Designing a nanobody against antibiotic biosynthesis monooxygenase

The target is antibiotic biosynthesis monooxygenase from Acetobacteraceae: MAGELTVIAELSIPPENREKFLEMCAYDSKHSNADEPDCHSFDVMTSNEDPNLIVLVEIYRDQAAFDVHLKTPHFQKFAEAVKTLGAKENNVRFFTRTAP

The starting nanobody, numbered sequentially along the chain: QVQLVESGGGLVQAGGSLRLSCAASGRSFILYNFGWFRQAPGKEREFVAAINVIIGDTYYADSVKGRFTISRDNAKNTVYLQMNSLKPEDTAVYYCAAIGIYAPLTPDAGDYAYWGQGTQVTVSS

Predicted complex (target, then binder):
């Protein structure tokens, strides 16, 4: 899928909120994959070196598909969790997939 | 880190208009939601408006609805606040603030991680 948009988000979470935050990440991933035809994948990863560092790797057909994702109820619920659980966005990067 | 620089403040008569600008640099503009806040002497910082620069969603404080418009120019990495029908109670230092794109549009100043230095707006009667 050459030309796909990849969004890589790195977030830190207070240790006391890690489990709840991972549940919300999984919620956003599940609904993104199920309810968004142009979300091609949404993977939630934890760091092997820092248990409070979470990475989201999200793949969309294009920028318009990501714009749709930002308007979904599941994203809005996830965004509220970012606020209430004190997650910090360390970095968010956008890539164009050239391979496979 | 993203740096935010406000401009466009000044002295204006009641009923007049001003447009404030917030130029973002240092990091990609589309990584953030932006807000405008204001603080009058002796008062707490007050929410004015917020915007998602990707999808264009906006959120306004009740006190400014219909008079103020938040907007963006993504090519210039700039957020604007168009202030019309200005009143003396709009007199304040106006601040631009930024929060990550994965956060909601929020009226809570404590949620914003990055702040400009502010620009003074004075509305004379």
């Amino acid at each position: 899928m050459a030309g796909e948009l990849t969004v890589i988000a790195e977030l830190s979470i207070p240790p006391e909120n890690r489990e709840k935050f991972l549940e919300m990440c999984a919620y956003d991933s599940k609904h993104s994959n199920a309810d968004e035809p142009d979300c091609h994948s949404f993977d939630v990863m934890t760091s092997n070196e820092d248990p409070n560092l979470i990475v989201l790797v999200e793949i969309y057909r294009d920028q318009a598909a990501f714009d749709v994702h930002l308007k979904t109820p599941h994203f809005q619920k996830f965004a509220e969790a970012v606020k209430t659980l004190g997650a910090k966005e360390n970095n968010v990067r956008f890539f164009t997939r050239t391979a496979p | 880190q993203v740096q935010l620089v406000e401009s466009g403040g000044g002295l204006v008569q009641a009923g007049g208009s001003l447009r404030l600008s917030c130029a973002a640099s240092g990091r990609s503009f589309i990584l953030y939601n932006f807000g405008w806040f204001r603080q009058a002497p002796g008062k707490e910082r007050e929410f004015v408006a917020a915007i998602n620069v990707i999808i264009g969603d906006t959120y306004y404080a009740d006190s400014v609805k219909g008079r103020f418009t938040i907007s963006r120019d993504n090519a210039k990495n700039t957020v604007y606040l168009q202030m019309n029908s200005l009143k003396p109670e709009d007199t304040a230092v106006y601040y631009c603030a930024a929060i990550g794109i994965y956060a909601p549009l929020t009226p809570d100043a404590g949620d914003y991680a990055y702040w400009g230095q502010g620009t003074q707006v004075t509305v004379s009667s």

All structures and binding effects here come from computation rather than measurement.

Round 1 makes I30R+A103R in the nanobody. I30 in CDR1 grazes target F94, and A103 in CDR3 forms a backbone hydrogen bond to target E89. The modelled interaction gets weaker. R30 rests against target Q63 and R103 against V82 and K83, but the backbone bond disappears, which may outweigh those gains. Neither change is kept.

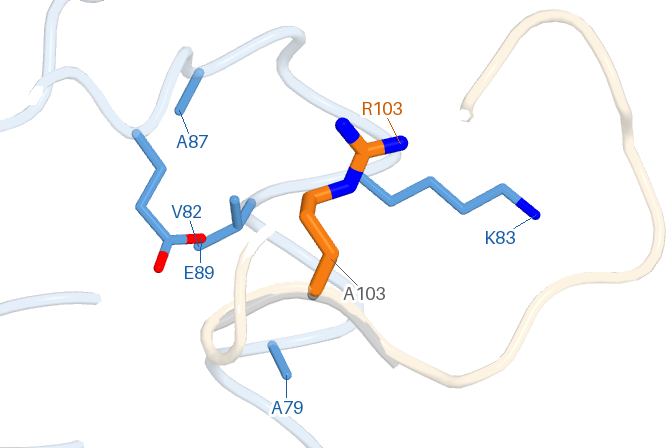
A103R near target V82, K83 and E89, with the old side chain gray, the new one orange and target residues blue. Only one of the repeated predictions is pictured each time, with dashes for its possible hydrogen bonds; the text follows the consensus of the predictions, so the two can differ.

Round 2 tries I30R+L31A, where L31 of CDR1 lies against target V92 and F94. This variant is predicted to bind more tightly and becomes the parent sequence. R30 hydrogen-bonds to target Q63 and covers F94, while A31 still touches V92. Nanobody I54 and I101 also pick up target F66 and V92, respectively. The smaller alanine may let the loops settle closer, though the two changes cannot be credited separately.

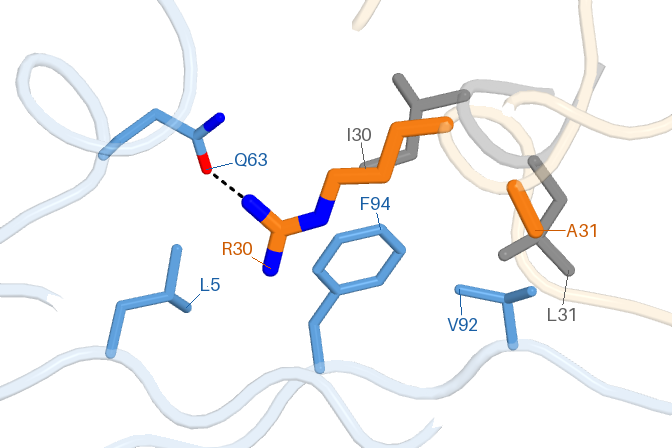
I30R+L31A with target L5, Q63, V92 and F94.

Round 3 makes I101V in CDR3, where the isoleucine touches target V92 and hydrogen-bonds through its backbone to E89. The modelled interaction gets stronger, and V101 joins the parent sequence. Valine, one carbon shorter, makes the same contacts, so they do not explain the gain.

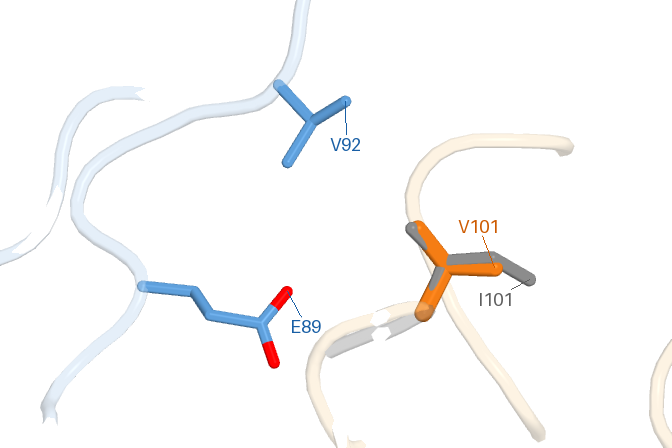
I101V beside target E89 and V92.

Round 4 tests V101R+Y102L. V101 holds the contacts just described. Its neighbour Y102 nestles among target A9, L56, F75, F78, E89 and V92, with a hydrogen bond to E58 and a backbone bond to E89. Predicted binding is far weaker, and both changes are dropped. R101 reaches target F66 and L70, while L102 finds L11 but loses A9, L56, F78 and E58. Leucine has neither tyrosine's ring nor its hydroxyl, so a poorly filled pocket is a likely cause, although R101 may contribute.

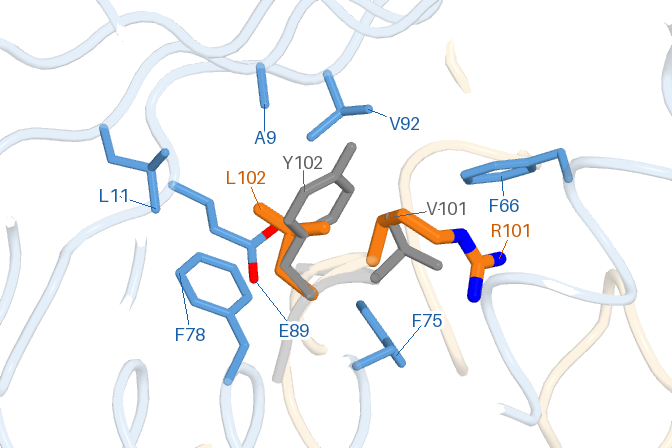
V101R+Y102L among target A9, L11, F66, F75, F78, E89 and V92.

Round 5 makes Y102W+P104H, replacing the pocket tyrosine and a CDR3 proline that rests on target A79 and K83. The variant is predicted to bind much more weakly and is discarded. It has no reliable modelled position on the target. Tryptophan may be too large for the pocket, or histidine may suit the helix surface poorly.

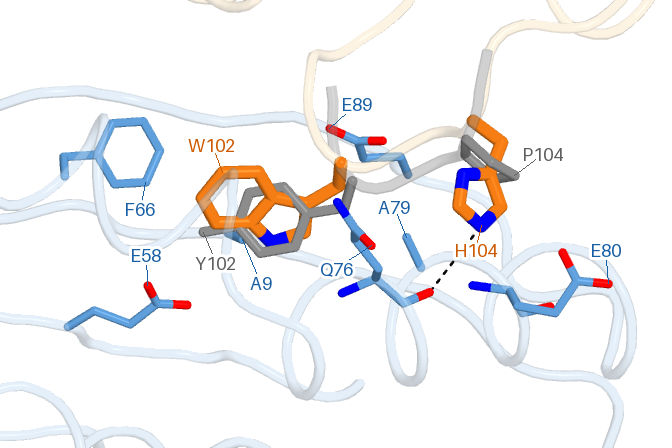
Y102W+P104H with target A9, E58, Q76, A79, E80 and E89.

Round 6 makes P104Y alone, again at the contact with target A79 and K83. The modelled interaction gets much weaker, so the proline stays. Y104 leaves both residues and touches E80 instead, suggesting that a large aromatic ring cannot sit in this patch of the helix.

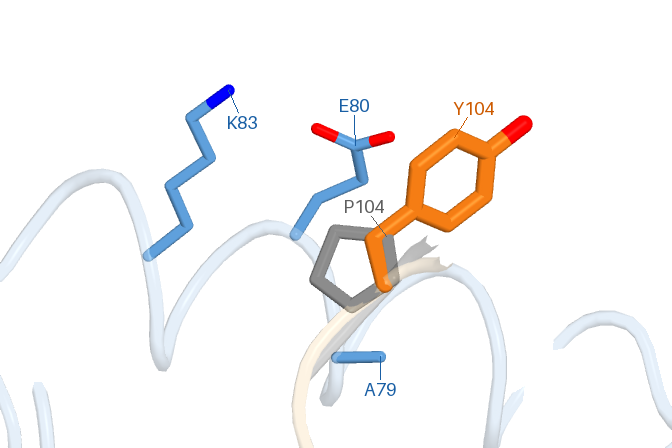
P104Y near target A79, E80 and K83.

Round 7 tries S28P in CDR1, where serine only brushes target F94. Predicted binding is essentially unchanged, and the parent sequence stands. P28 sits more fully on F94 and nanobody I54 gains target D67, but these additions seem to count for little.

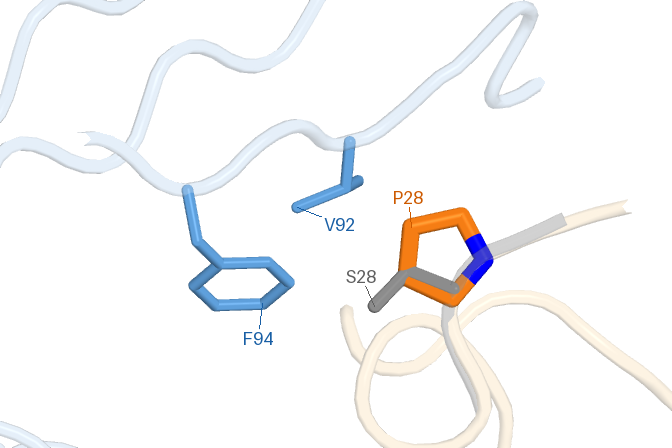
S28P beside target V92 and F94.

Round 8 makes N52R in CDR2, where asparagine makes slight contact with target L70. The modelled interaction stays about the same, and the change is not kept. The longer arginine hydrogen-bonds to the L70 backbone, a gain perhaps offset by the cost of fixing a flexible side chain in place.

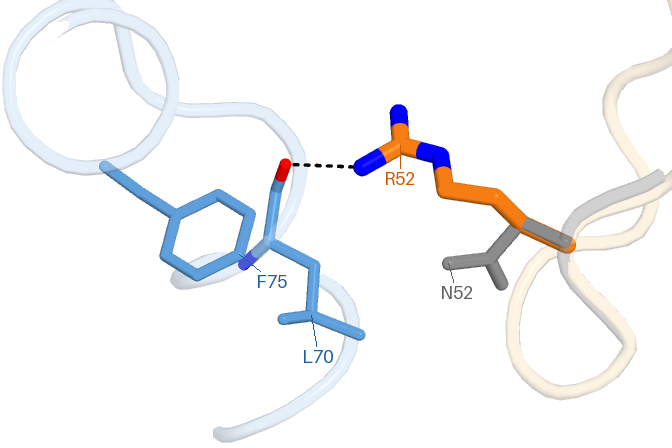
N52R near target L70 and F75.

Round 9 combines N52M+V101A. N52 grazes target L70, and V101 touches V92 and bonds to E89. The pair is predicted to bind more weakly and is set aside. M52 finds no lasting partner, and A101 keeps the backbone bond but loses V92, probably because it is too short. Nanobody D108 also loses its salt bridge to target K83, and new contacts with F94 and E80 apparently do not compensate.

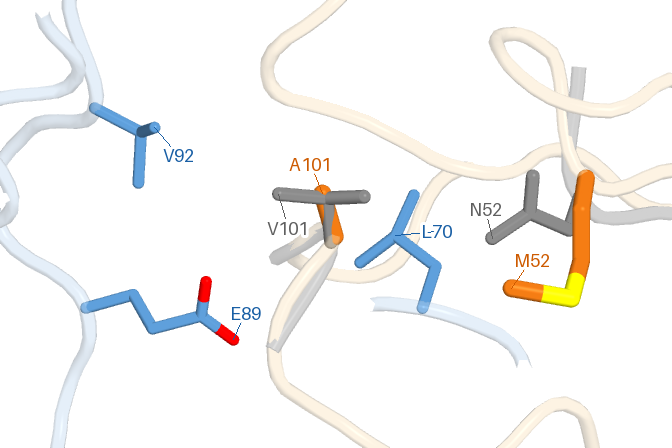
N52M+V101A with target L70, E89 and V92.

Round 10 makes N52R+I54N+A103R. In CDR2, N52 grazes target L70 and I54 lies on F66 and L70, while A103 has its backbone bond to E89. The modelled interaction gets stronger, and all three enter the parent sequence. R52 bonds to the target's L70 backbone, N54 bonds to Q63 while retaining L70, and R103 lies along V82 and K83 and bonds to the A87 backbone. Nanobody V101 shifts from target V92 to L70, and D108 loses its salt bridge. The new hydrogen bonds may act together, since N52R alone was neutral and A103R belonged to a pair that fared worse.

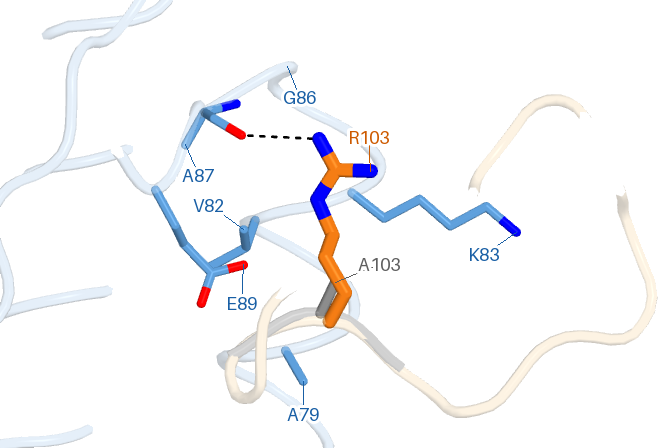
A103R near target V82, K83, A87 and E89.

Round 11 tests G100K+R103D in CDR3. G100 barely reaches target E89, and R103 contacts V82, K83 and A87. Predicted binding weakens sharply, and the pair is rejected. K100 bonds to the target's E89 backbone, but V101 loses its own bond to E89, and the short D103 only skims V82 and E89. A side chain at 100 may displace the loop, while aspartate at 103 brings negative charge near a glutamate.

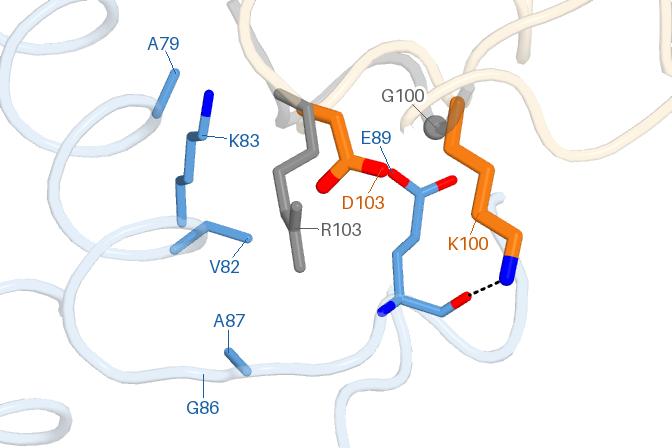
G100K+R103D with target V82, K83, A87 and E89.

Round 12 makes R52K, at the hydrogen bond to the target's L70 backbone. The modelled interaction hardly changes, and R52 remains. Lysine holds no consistent contact, and nanobody R103 slips off target K83. Together with round 8, this suggests that the bond from position 52 contributes little.

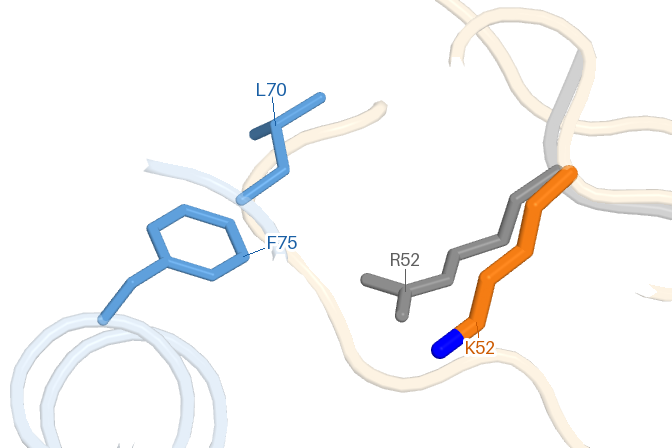
R52K near target L70 and F75.

Round 13 tries S28A+N54D. S28 now rests on target F94, and N54 bonds to Q63 and touches L70. The variant is predicted to bind more weakly, so neither change carries forward. A28 keeps F94, but D54 loses the Q63 bond and sits close to target D67, and nanobody R52 loses its bond too. Repulsion between the two aspartates is a plausible cause.

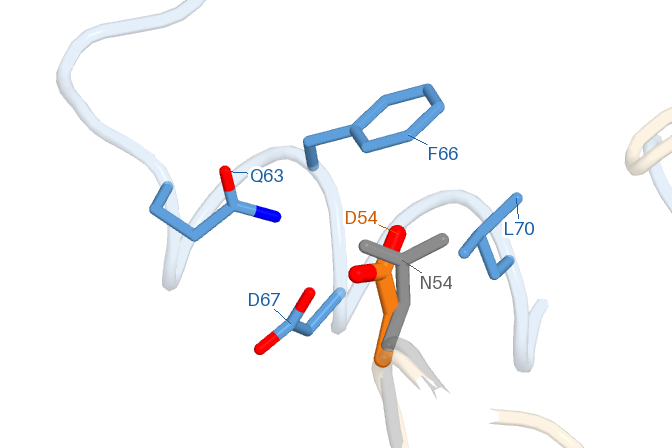
N54D among target Q63, F66, D67 and L70.

Round 14 makes R30M+N54Y+Y102R. R30 touches target Q63 and F94, N54 bonds to Q63, and Y102 fills its pocket and bonds to E58. The modelled interaction gets far weaker, leaving the parent sequence in place. No dependable binding arrangement emerges. Putting a charge into the largely hydrophobic pocket is one suspect, but both contacts with Q63 are altered as well.

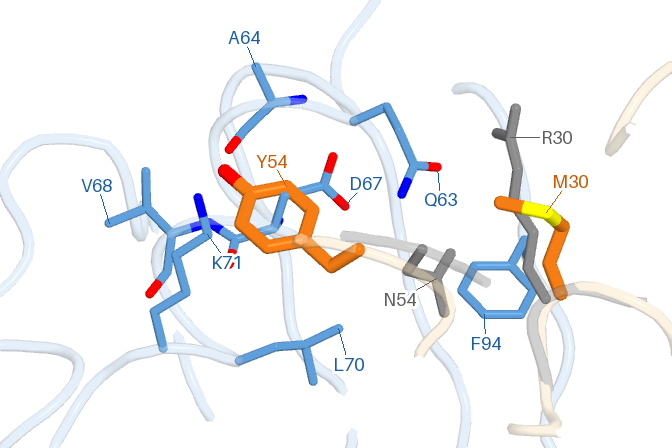
R30M+N54Y near target Q63, D67, L70, K71 and F94, with the variant laid onto the parent's pose.

Round 15 makes G100D, where glycine lies just at the edge of target E89. Weaker binding is predicted, and the glycine stays. D100 presses its negative charge against E89, while nanobody Y102 loses its packing on E89 and R103 loses V82 and K83. Repulsion probably contributes, though lysine here was also part of a poor variant, so space may matter too.

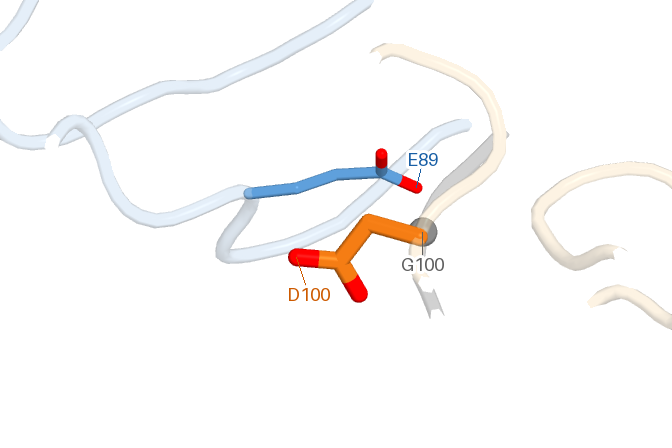
G100D beside target E89.

Round 16 combines S28P+P104L. S28 rests on target F94, and P104 on A79 and K83. The design is predicted to bind more tightly and becomes the parent sequence. P28 keeps F94, and L104 spreads across target F75, Q76 and A79. Nanobody R103 loses its A87 bond and sits near the like charge of K83. Since S28P was neutral in an earlier parent, leucine is the likelier contributor, perhaps fitting the helix where the bulkier tyrosine could not.

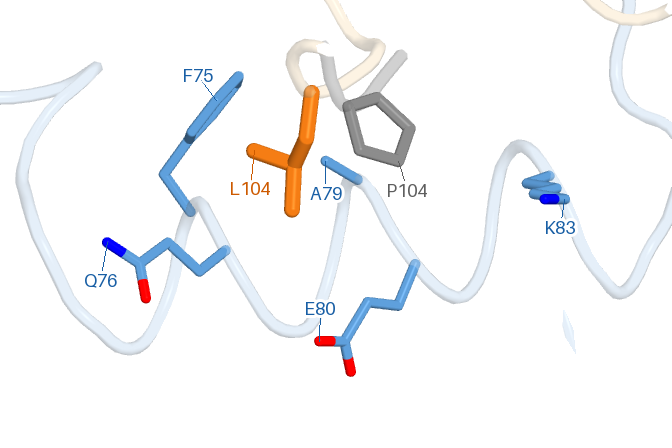
P104L against target F75, Q76, A79, E80 and K83.

Round 17 tests R103W+D111R in CDR3. R103 lies along target V82 and K83, and D111 forms a salt bridge with K83. The modelled interaction gets much weaker, and both are discarded. W103 retains V82 and K83, but R111 scarcely touches K83, and nanobody R30 loses its bond to target Q63. Reversing the charge that paired with K83 is the likely problem, although the tryptophan may share the blame.

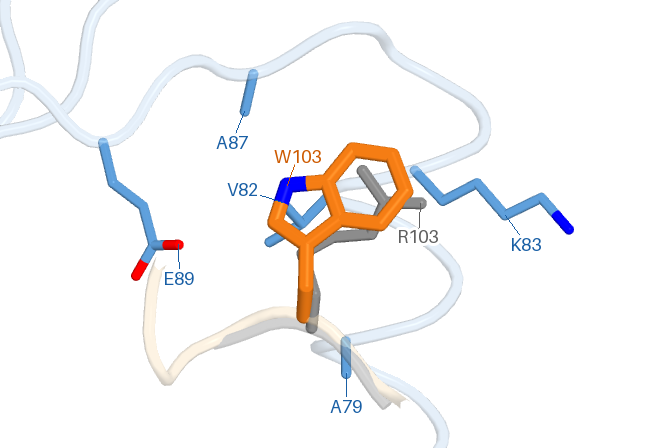
R103W with target A79, V82, K83, A87 and E89.

Round 18 makes V101I, where valine touches target L70 and bonds through its backbone to E89. Predicted binding is about level, so valine stays. I101 adds target V92 and nanobody A31 adds F94, to no clear benefit. The advantage of valine in round 3 seems to depend on the surrounding sequence.

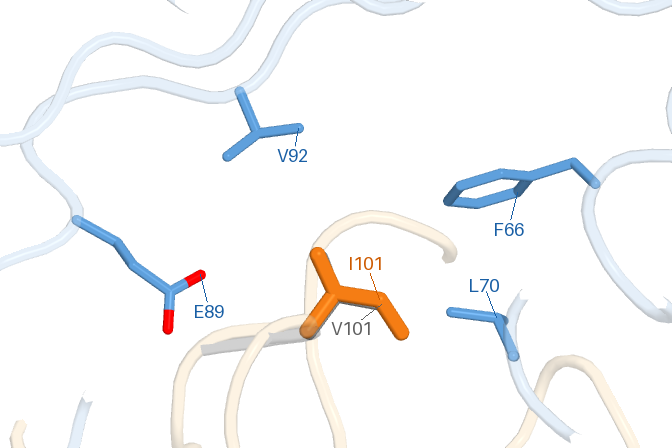
V101I among target F66, L70, E89 and V92.

Round 19 makes R27K+R30K in CDR1. R27 only brushes target N91, while R30 bonds to Q63 and lies on F94. The modelled interaction is neither clearly stronger nor weaker, and the arginines remain. The lysines reproduce these contacts, suggesting that either long, basic side chain serves.

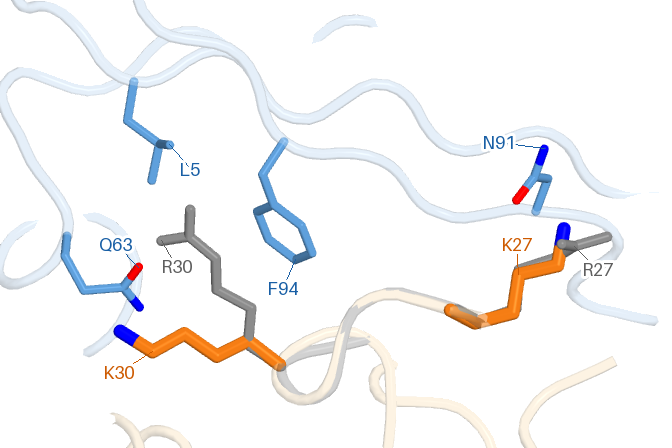
R27K+R30K with target L5, Q63, N91 and F94.

The best design is the one from round 16, carrying S28P+I30R+L31A+N52R+I54N+I101V+A103R+P104L. It is predicted to bind far more tightly than the starting nanobody, with a confidently modelled interface.

Its sequence is: QVQLVESGGGLVQAGGSLRLSCAASGRPFRAYNFGWFRQAPGKEREFVAAIRVNIGDTYYADSVKGRFTISRDNAKNTVYLQMNSLKPEDTAVYYCAAIGVYRLLTPDAGDYAYWGQGTQVTVSS

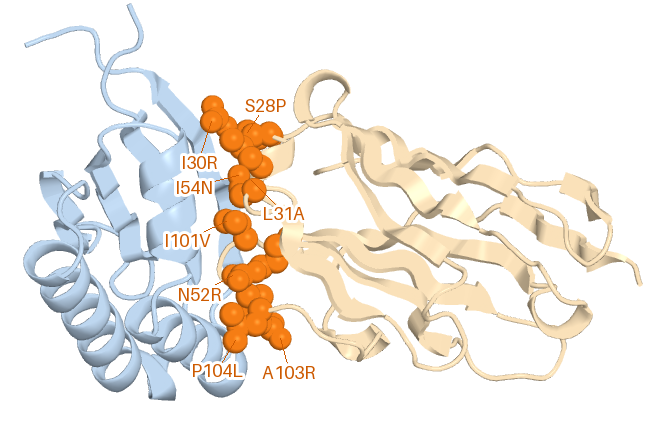
The final complex, with the target pale blue, the nanobody pale orange and side chains that differ from the start as orange spheres.

The predictions favor a binder centred on CDR3. Y102 fills the target pocket lined by A9, L56, F75, F78 and V92 and hydrogen-bonds to E58; every variant replacing it fared far worse, though each carried other changes. The backbones of nanobody residues 101 and 102 bond to target E89, with glycine favored at 100 and valine or isoleucine at 101. Along the target helix, the models favor leucine at 104 against F75, Q76 and A79, a long side chain such as arginine at 103 over V82, and aspartate at 111 opposite K83.

In the other loops, they favor arginine or lysine at 30 and asparagine at 54 to bond with target Q63, with A31 on V92 and I55 on D67, L70 and K71. Nanobody positions 27, 28 and 52 appear more tolerant. The predictions argue against acidic side chains near target D67 or E89, aromatic rings at nanobody position 104, and a positive charge in place of D111.